Mutations in a minibinder against an AraC effector-binding domain

The target was a bacterial AraC effector-binding domain-containing protein.

Target sequence: MNISIVSLGGLQLVGLKVVGRRSELSHRVPLAWLDLVARLDSIPNAVNPDVLYGVFPESDHLKERVDGVYTYSVCVQVSRLGPVPEGMNARELPPREYALATARGDATAIGAAYMRLAQWEAEQERKTDGGADCLERYERRRQWVTPPYERFDYDILRPLLASTTLQNG

Starting binder sequence: ARNAKKIYAVAVFYEELKELGALSPEQQEVFEDFLAEARANPDADDFYEKVDEMYDRLVEAGASETTREMILAFLIGALLPVPD

The predicted pose of the binder on its target:
């Protein structure tokens, strides 16, 4: 599995925020995806309705317990913020570098991708930014966000701390 | 069964950690105890509570910081996108 560093520009995102315990999120996040997809036409200025983002705090990877309260947002990128539909939220993510892995296969590919990202981080002496957001980027042509979830094909992006090592070229 | 996909994902992840040499024999026993109980009760509604207990036991068994970071990345990432 190849891990790469990618730079993304700033992201303006509109979507639905889910807050709850892990067991609640496993049921409620799929429902939030269904709601977002059903309402995509009502979100002004969507950049590409075939590309959607799951967003959650990178600091979730630093927790000592799994059974805590988690936040996961299901979003679409917009080119500029306009009126936000009822029950939705807007947010902006700054430009930054991410470590990217693709989860492709059955459900075991998800765990493998996250494990490889953690291993790669240790090997490369690059740290993730615990103050930023992790992204799960879904493209309709690869794998959509709505059930059934039999096969996976999506990108996992973990935010990186800025590199300051470039001095003389 | 309710937890079948999650149990399978944990089992594969456990085999990968063993291949890396990331787990002591005591830590392997912790994983094996979790998997045996989960497989015996694949419809249990306390799966996430049992995952937390497993993690606590791994910490008590001396899992390294790097090993703990790999496990947490898996548990957080793998549990969110996989429904019951």
């Amino acid at each position: 599995m190849n891990i790469s560093i990618v730079s993304l520009g700033g992201l303006q995102l509109v979507g639905l925020k889910v807050v709850g315990r892990r067991s609640e999120l496993s049921h409620r996040v799929p429902l939030a995806w269904l709601d977002l997809v059903a309402r995509l036409d009502s979100i002004p200025n969507a950049v590409n309705p075939d590309v959607l983002y799951g967003v959650f705090p990178e600091s979730d990877h630093l927790k000592e317990r799994v059974d805590g309260v988690y936040t996961y947002s299901v979003c679409v990128q917009v080119s500029r913020l306009g009126p936000v539909p009822e029950g939705m939220n807007a947010r902006e993510l700054p430009p930054r570098e991410y470590a990217l892995a693709t989860a492709r296969g059955d459900a075991t590919a998800i765990g493998a991708a996250y494990m490889r990202l953690a291993q790669w981080e240790a090997e490369q002496e690059r740290k993730t930014d615990g103050g930023a957001d992790c992204l799960e980027r879904y493209e309709r042509r690869r794998q959509w966000v709505t059930p059934p979830y039999e096969r996976f094909d999506y990108d996992i992006l973990r935010p990186l701390l800025a590199s300051t090592t470039l001095q003389n070229g | 069964a309710r937890n079948a996909k999650k149990i399978y994902a944990v089992a594969v992840f456990y085999e990968e950690l063993k291949e890396l040499g990331a787990l002591s024999p005591e830590q392997q026993e912790v994983f094996e105890d979790f998997l045996a109980e989960a497989r015996a009760n694949p419809d249990a509604d306390d799966f996430y509570e049992k995952v937390d207990e497993m993690y606590d036991r791994l910490v008590e068994a001396g899992a390294s910081e790097t090993t703990r970071e790999m496990i947490l990345a898996f548990l957080i990432g793998a549990l969110l996108p996989v429904p019951d």

Every structure and outcome here was predicted by computation, and none was measured in an assay.

1. The predicted binding outcome for L72Y was a loss against the baseline, meaning the best design so far, here the starting binder. Leu72, in binder helix 4, had only grazed the target's His61 and Lys63. The mutant could not be placed reliably on the target, so poor accommodation of the larger ring was only a possibility.

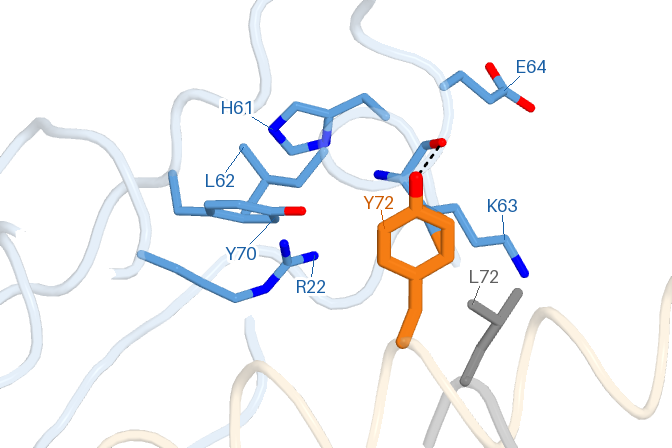
L72Y, with the old side chain gray, the new one orange and target residues, including His61 and Lys63, blue. Only one of the repeated predictions is pictured each time, with dashes for its possible hydrogen bonds; only those that persist from model to model count as bonds in the text.

2. D52R, in binder helix 3, greatly weakened predicted binding. Asp52 had formed a salt bridge with the target's Arg65 and a hydrogen bond to its Val66 backbone, despite lying near its Asp67. The mutant's pose was uncertain, but arginine probably replaced attraction to Arg65 with repulsion.

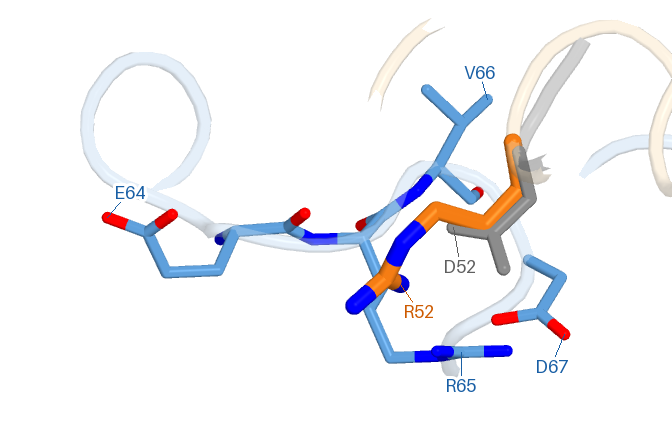
D52R laid onto the earlier pose, beside target Arg65, Val66 and Asp67.

3. For I76E, the prediction was weaker binding than the baseline. Ile76, in binder helix 4, had rested against target Asp60, His61 and Tyr70, with its backbone hydrogen-bonded to target Arg22. No dependable pose emerged, but glutamate presumably sacrificed hydrophobic packing while bringing negative charge near Asp60.

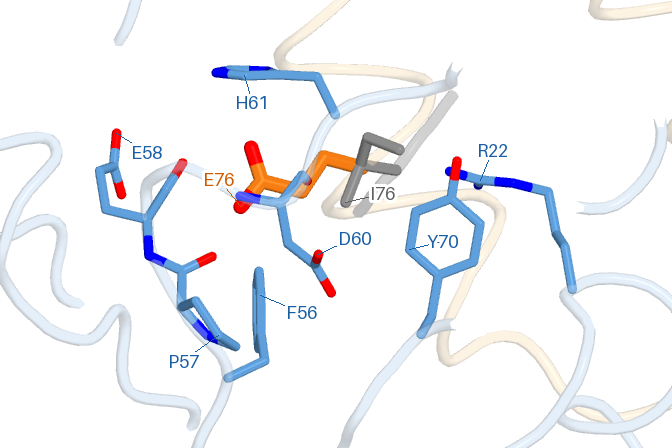
I76E with target Arg22, Asp60, His61 and Tyr70.

4. The modelled interface after P81H was plausibly far more stable, and this mutant became the baseline. Pro81, at the end of binder helix 4, had touched target Ile110. Histidine kept that contact, packed against target Glu136 and hydrogen-bonded to both Glu136 and target Tyr154. These polar bonds, unavailable to proline's side chain, likely outweighed the lost contact between binder Leu80 and target Arg22.

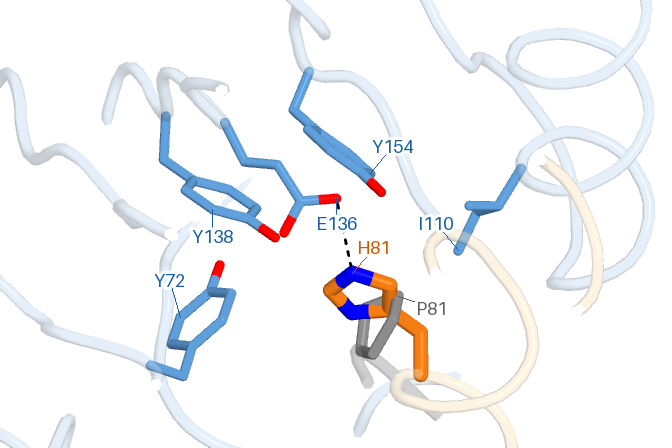
P81H with target Ile110, Glu136 and Tyr154.

5. With M70V introduced, predicted affinity fell sharply. Met70, in binder helix 4, had lain across target Met115, Ala118 and Gln119. Valine no longer reached Gln119, and binder Thr66 lost contact with target Ala122. A short, beta-branched residue probably covered this target helix less well than flexible methionine.

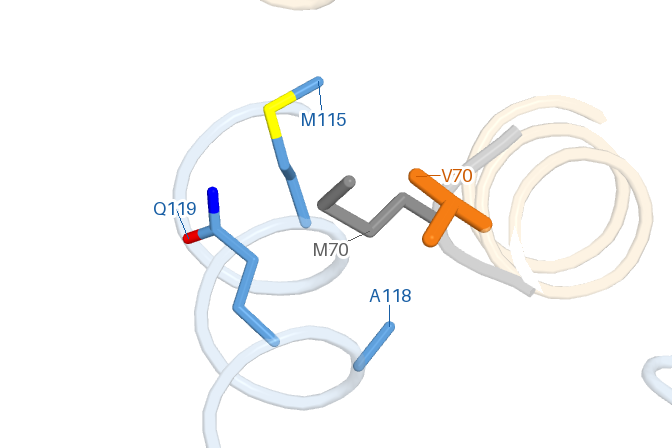
M70V with target Met115, Ala118 and Gln119.

6. When I76L was introduced into the baseline, computed binding was greatly weakened. Leucine retained the binder's contacts with target Asp60 and Tyr70 but lost those isoleucine had made with His61 and Val66. Since the two residues are isomers, this site apparently required a particular shape as well as hydrophobicity.

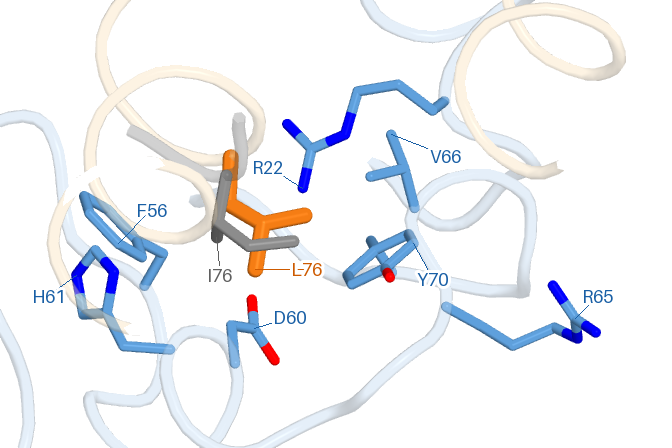
I76L with target Asp60, His61, Val66 and Tyr70.

7. The predicted outcome for E65W was a large loss. Glu65, in binder helix 4, had no persistent target partner, and tryptophan merely brushed target Leu62. Although contacts appeared elsewhere, binder Thr66 and Met70 parted from target Ala122 and Gln119, respectively, suggesting that the bulky ring disturbed how the helix sat.

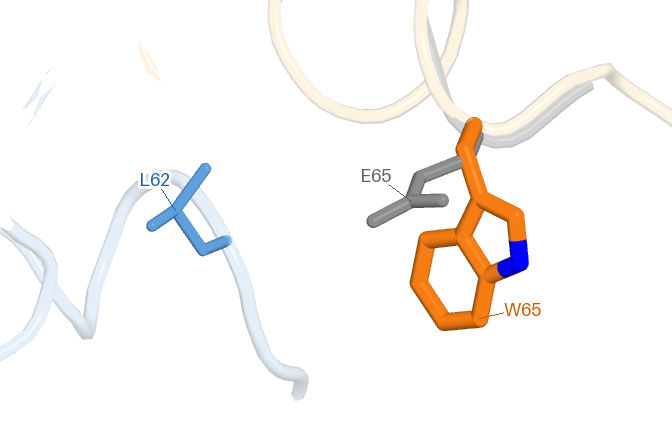
E65W near target Leu62, with the old binder laid onto the new pose.

8. A9V, in binder helix 1, strengthened predicted binding and joined P81H in the baseline. Alanine had made no lasting target contact, whereas valine reached target Ala107, plausibly filling a small gap with its added methyl groups. Binder Leu72 also gained contact with target Glu64, while binder His81 stopped packing against target Glu136.

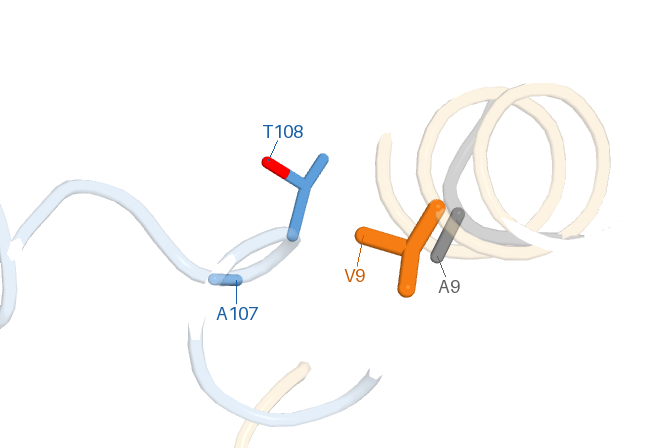
A9V with target Ala107 and Thr108.

9. For A78I, the computed call was much weaker binding. Ala78, in binder helix 4, had sat against target Ile110, yet the larger isoleucine held no consistent target contact. There was probably too little room for it where the two helices approached each other.

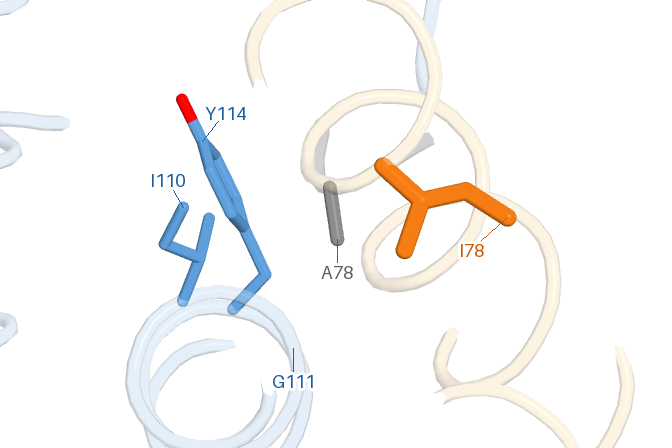
A78I with target Ile110, Gly111 and Tyr114.

10. After E69F, the modelled interface was plausibly far less stable. Glu69, in binder helix 4, had only skimmed target Ala118 and Lys127. Phenylalanine packed against target Ala118 and Arg158, while binder Leu72 lost target Glu64. The added packing may not have repaid the cost of placing a nonpolar ring among charged groups.

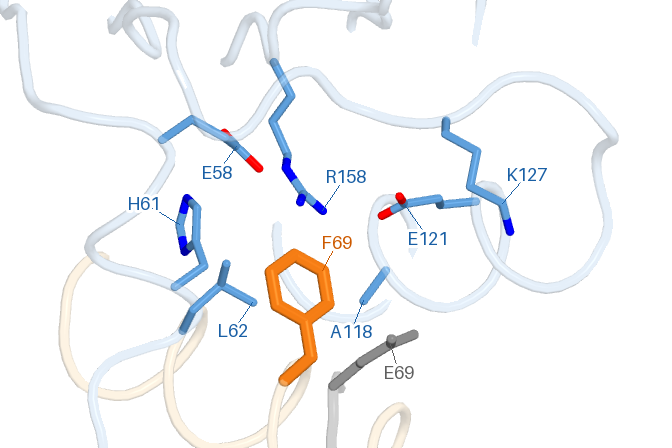
E69F with target Ala118, Glu121, Lys127 and Arg158.

11. With D56E in place, expected affinity fell. Asp56, in binder helix 3, had formed a salt bridge with target Arg65, but glutamate found no regular partner. The charge was unchanged, so the extra methylene probably put the carboxylate out of position.

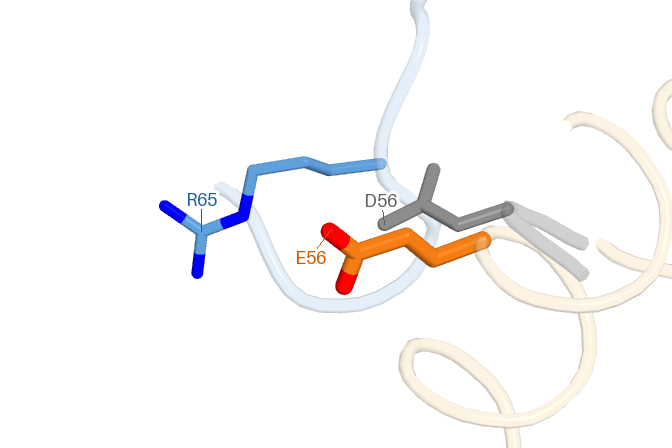
D56E with target Arg65.

12. When F13L was introduced, predicted binding improved, and the mutation was carried forward with P81H and A9V. Phe13, in binder helix 1, had pressed against target Met115, which leucine only grazed. Binder Phe74 now reached target Ala112 and Met115, although binder Leu20 and Met70 lost contact with target Met115 and Ala118, respectively. Trimming one side chain may have let another settle more favorably.

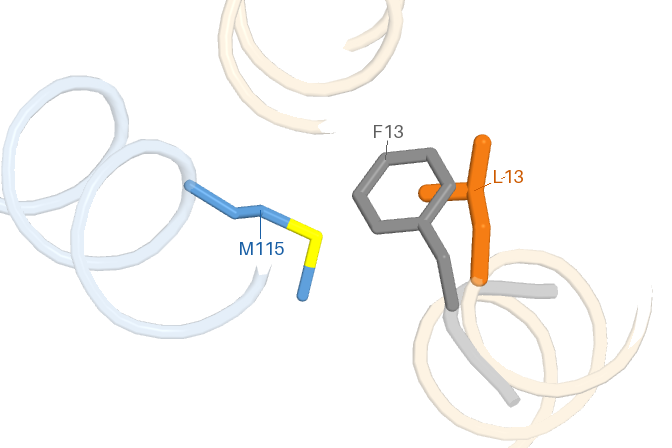
F13L with target Met115.

13. Against the new baseline, the predicted outcome for L79M was a wash. Leu79, in binder helix 4, had lightly touched target Ser26 and Val66, whereas methionine lay against target Arg22. Losses elsewhere may have offset this, since binder Asp52 gave up its salt bridge with target Arg65 and binder Ile76 left target Asp60 and His61.

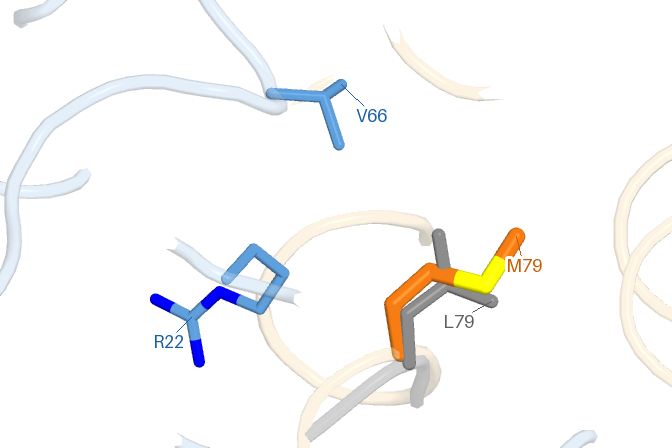
L79M with target Arg22 and Val66.

14. E69Y left predicted binding about as it was and was not kept. In this baseline, binder Glu69 lay near the like-charged target Glu121. Tyrosine packed against target His61, Ala118 and Glu121 and hydrogen-bonded to Glu121 and Arg158. Its hydroxyl may have made a ring tolerable in this polar site, although phenylalanine had been tested on an earlier baseline.

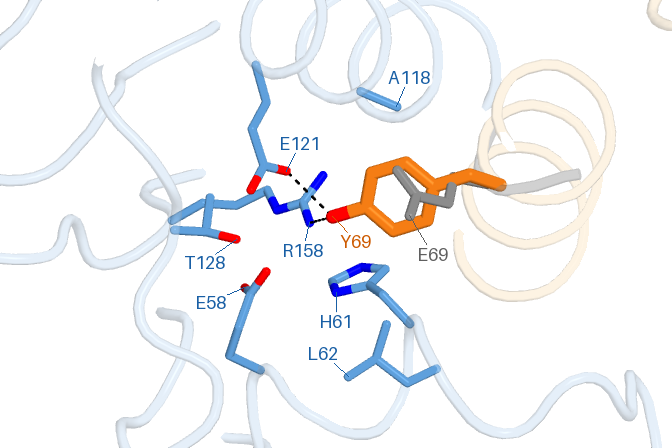
E69Y with target His61, Ala118, Glu121 and Arg158.

15. For A78L, the prediction was much weaker binding. Binder Ala78 had been just within reach of target Ala107, Ile110 and Gly111. Leucine made no stable contact, and the salt bridge from binder Asp56 to target Arg65 disappeared. Together with A78I, this pointed to size, more than branching, as the problem.

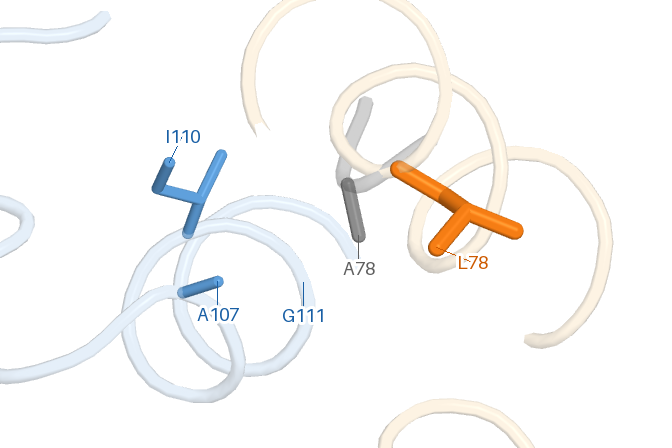
A78L with target Ala107, Ile110 and Gly111.

16. The modelled interface after V51I was plausibly as stable as before, so the baseline stood. Valine and isoleucine, in binder helix 3, both met target Val66, although binder Ile76 lost contact with target Asp60 and His61. The site seemed to accept an extra carbon without benefiting from it.

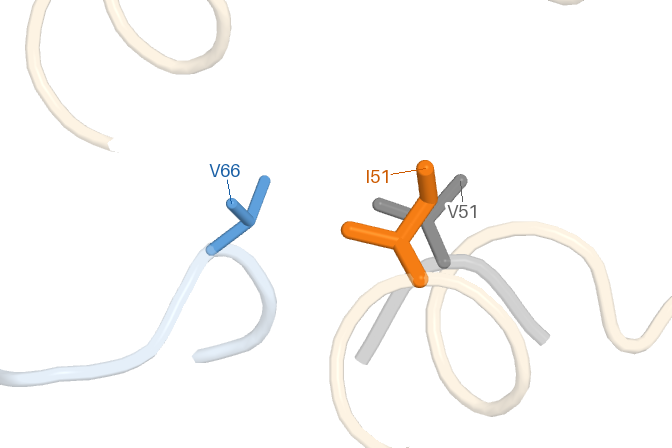
V51I with target Val66.

17. With Y8A introduced, predicted affinity held steady, and the mutation was not adopted. Tyr8, in binder helix 1, had leaned on target Thr108, which alanine did not reach. Binder Phe74 picked up that contact, perhaps compensating. Binder Asp52 and Ile76 lost the same interactions as in L79M, again without an evident net cost.

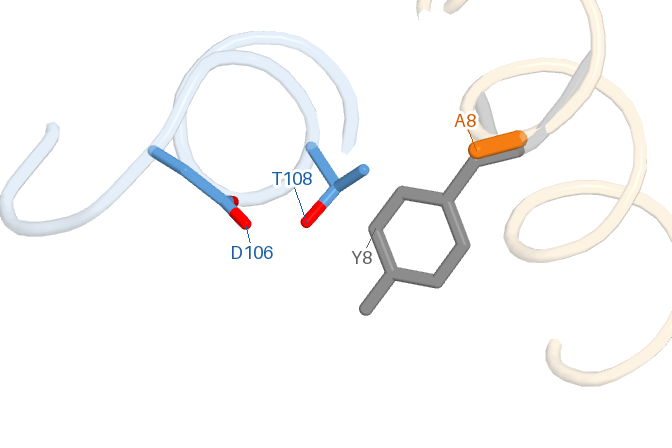
Y8A with target Asp106 and Thr108.

The best design combined A9V, F13L and P81H. It was predicted to bind far better than the start, with a confidently modelled interface.

Final binder sequence: ARNAKKIYVVAVLYEELKELGALSPEQQEVFEDFLAEARANPDADDFYEKVDEMYDRLVEAGASETTREMILAFLIGALLHVPD

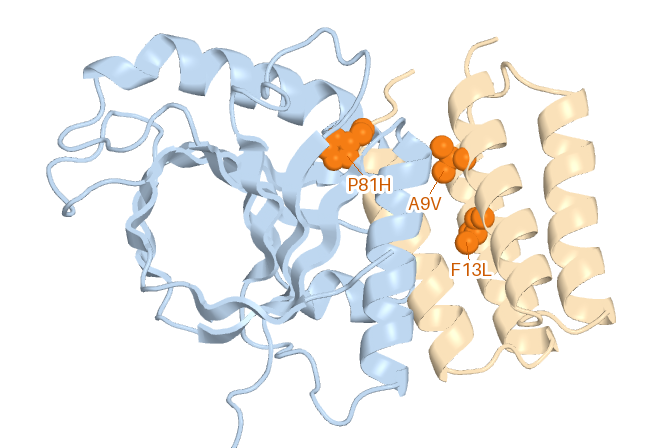
The final complex, with the target pale blue, the binder pale orange and the side chains changed by A9V, F13L and P81H as orange spheres.

The predictions favored a binder whose helix 4 fitted the target closely: isoleucine at 76 against target Asp60, His61 and Tyr70, a long methionine at 70 across target Met115 and Gln119, and a small alanine at 78. At the end of that helix they preferred histidine at 81, which in the final model packed against target Ile110 and Phe152 and hydrogen-bonded to Tyr154. On binder helix 3 they favored aspartates at 52 and 56 facing target Arg65. On helix 1 they favored medium-sized hydrophobic residues, valine at 9 beside target Ala107 and leucine at 13 near target Met115.

Binder positions 8, 51 and 79 tolerated the substitutions tried, and 69 accepted tyrosine. The predictions argued against reversing the charge at 52, lengthening 56, shortening 70, enlarging 78, and changing the shape or charge of 76. They also disfavored tryptophan at 65, phenylalanine at 69 and tyrosine at 72.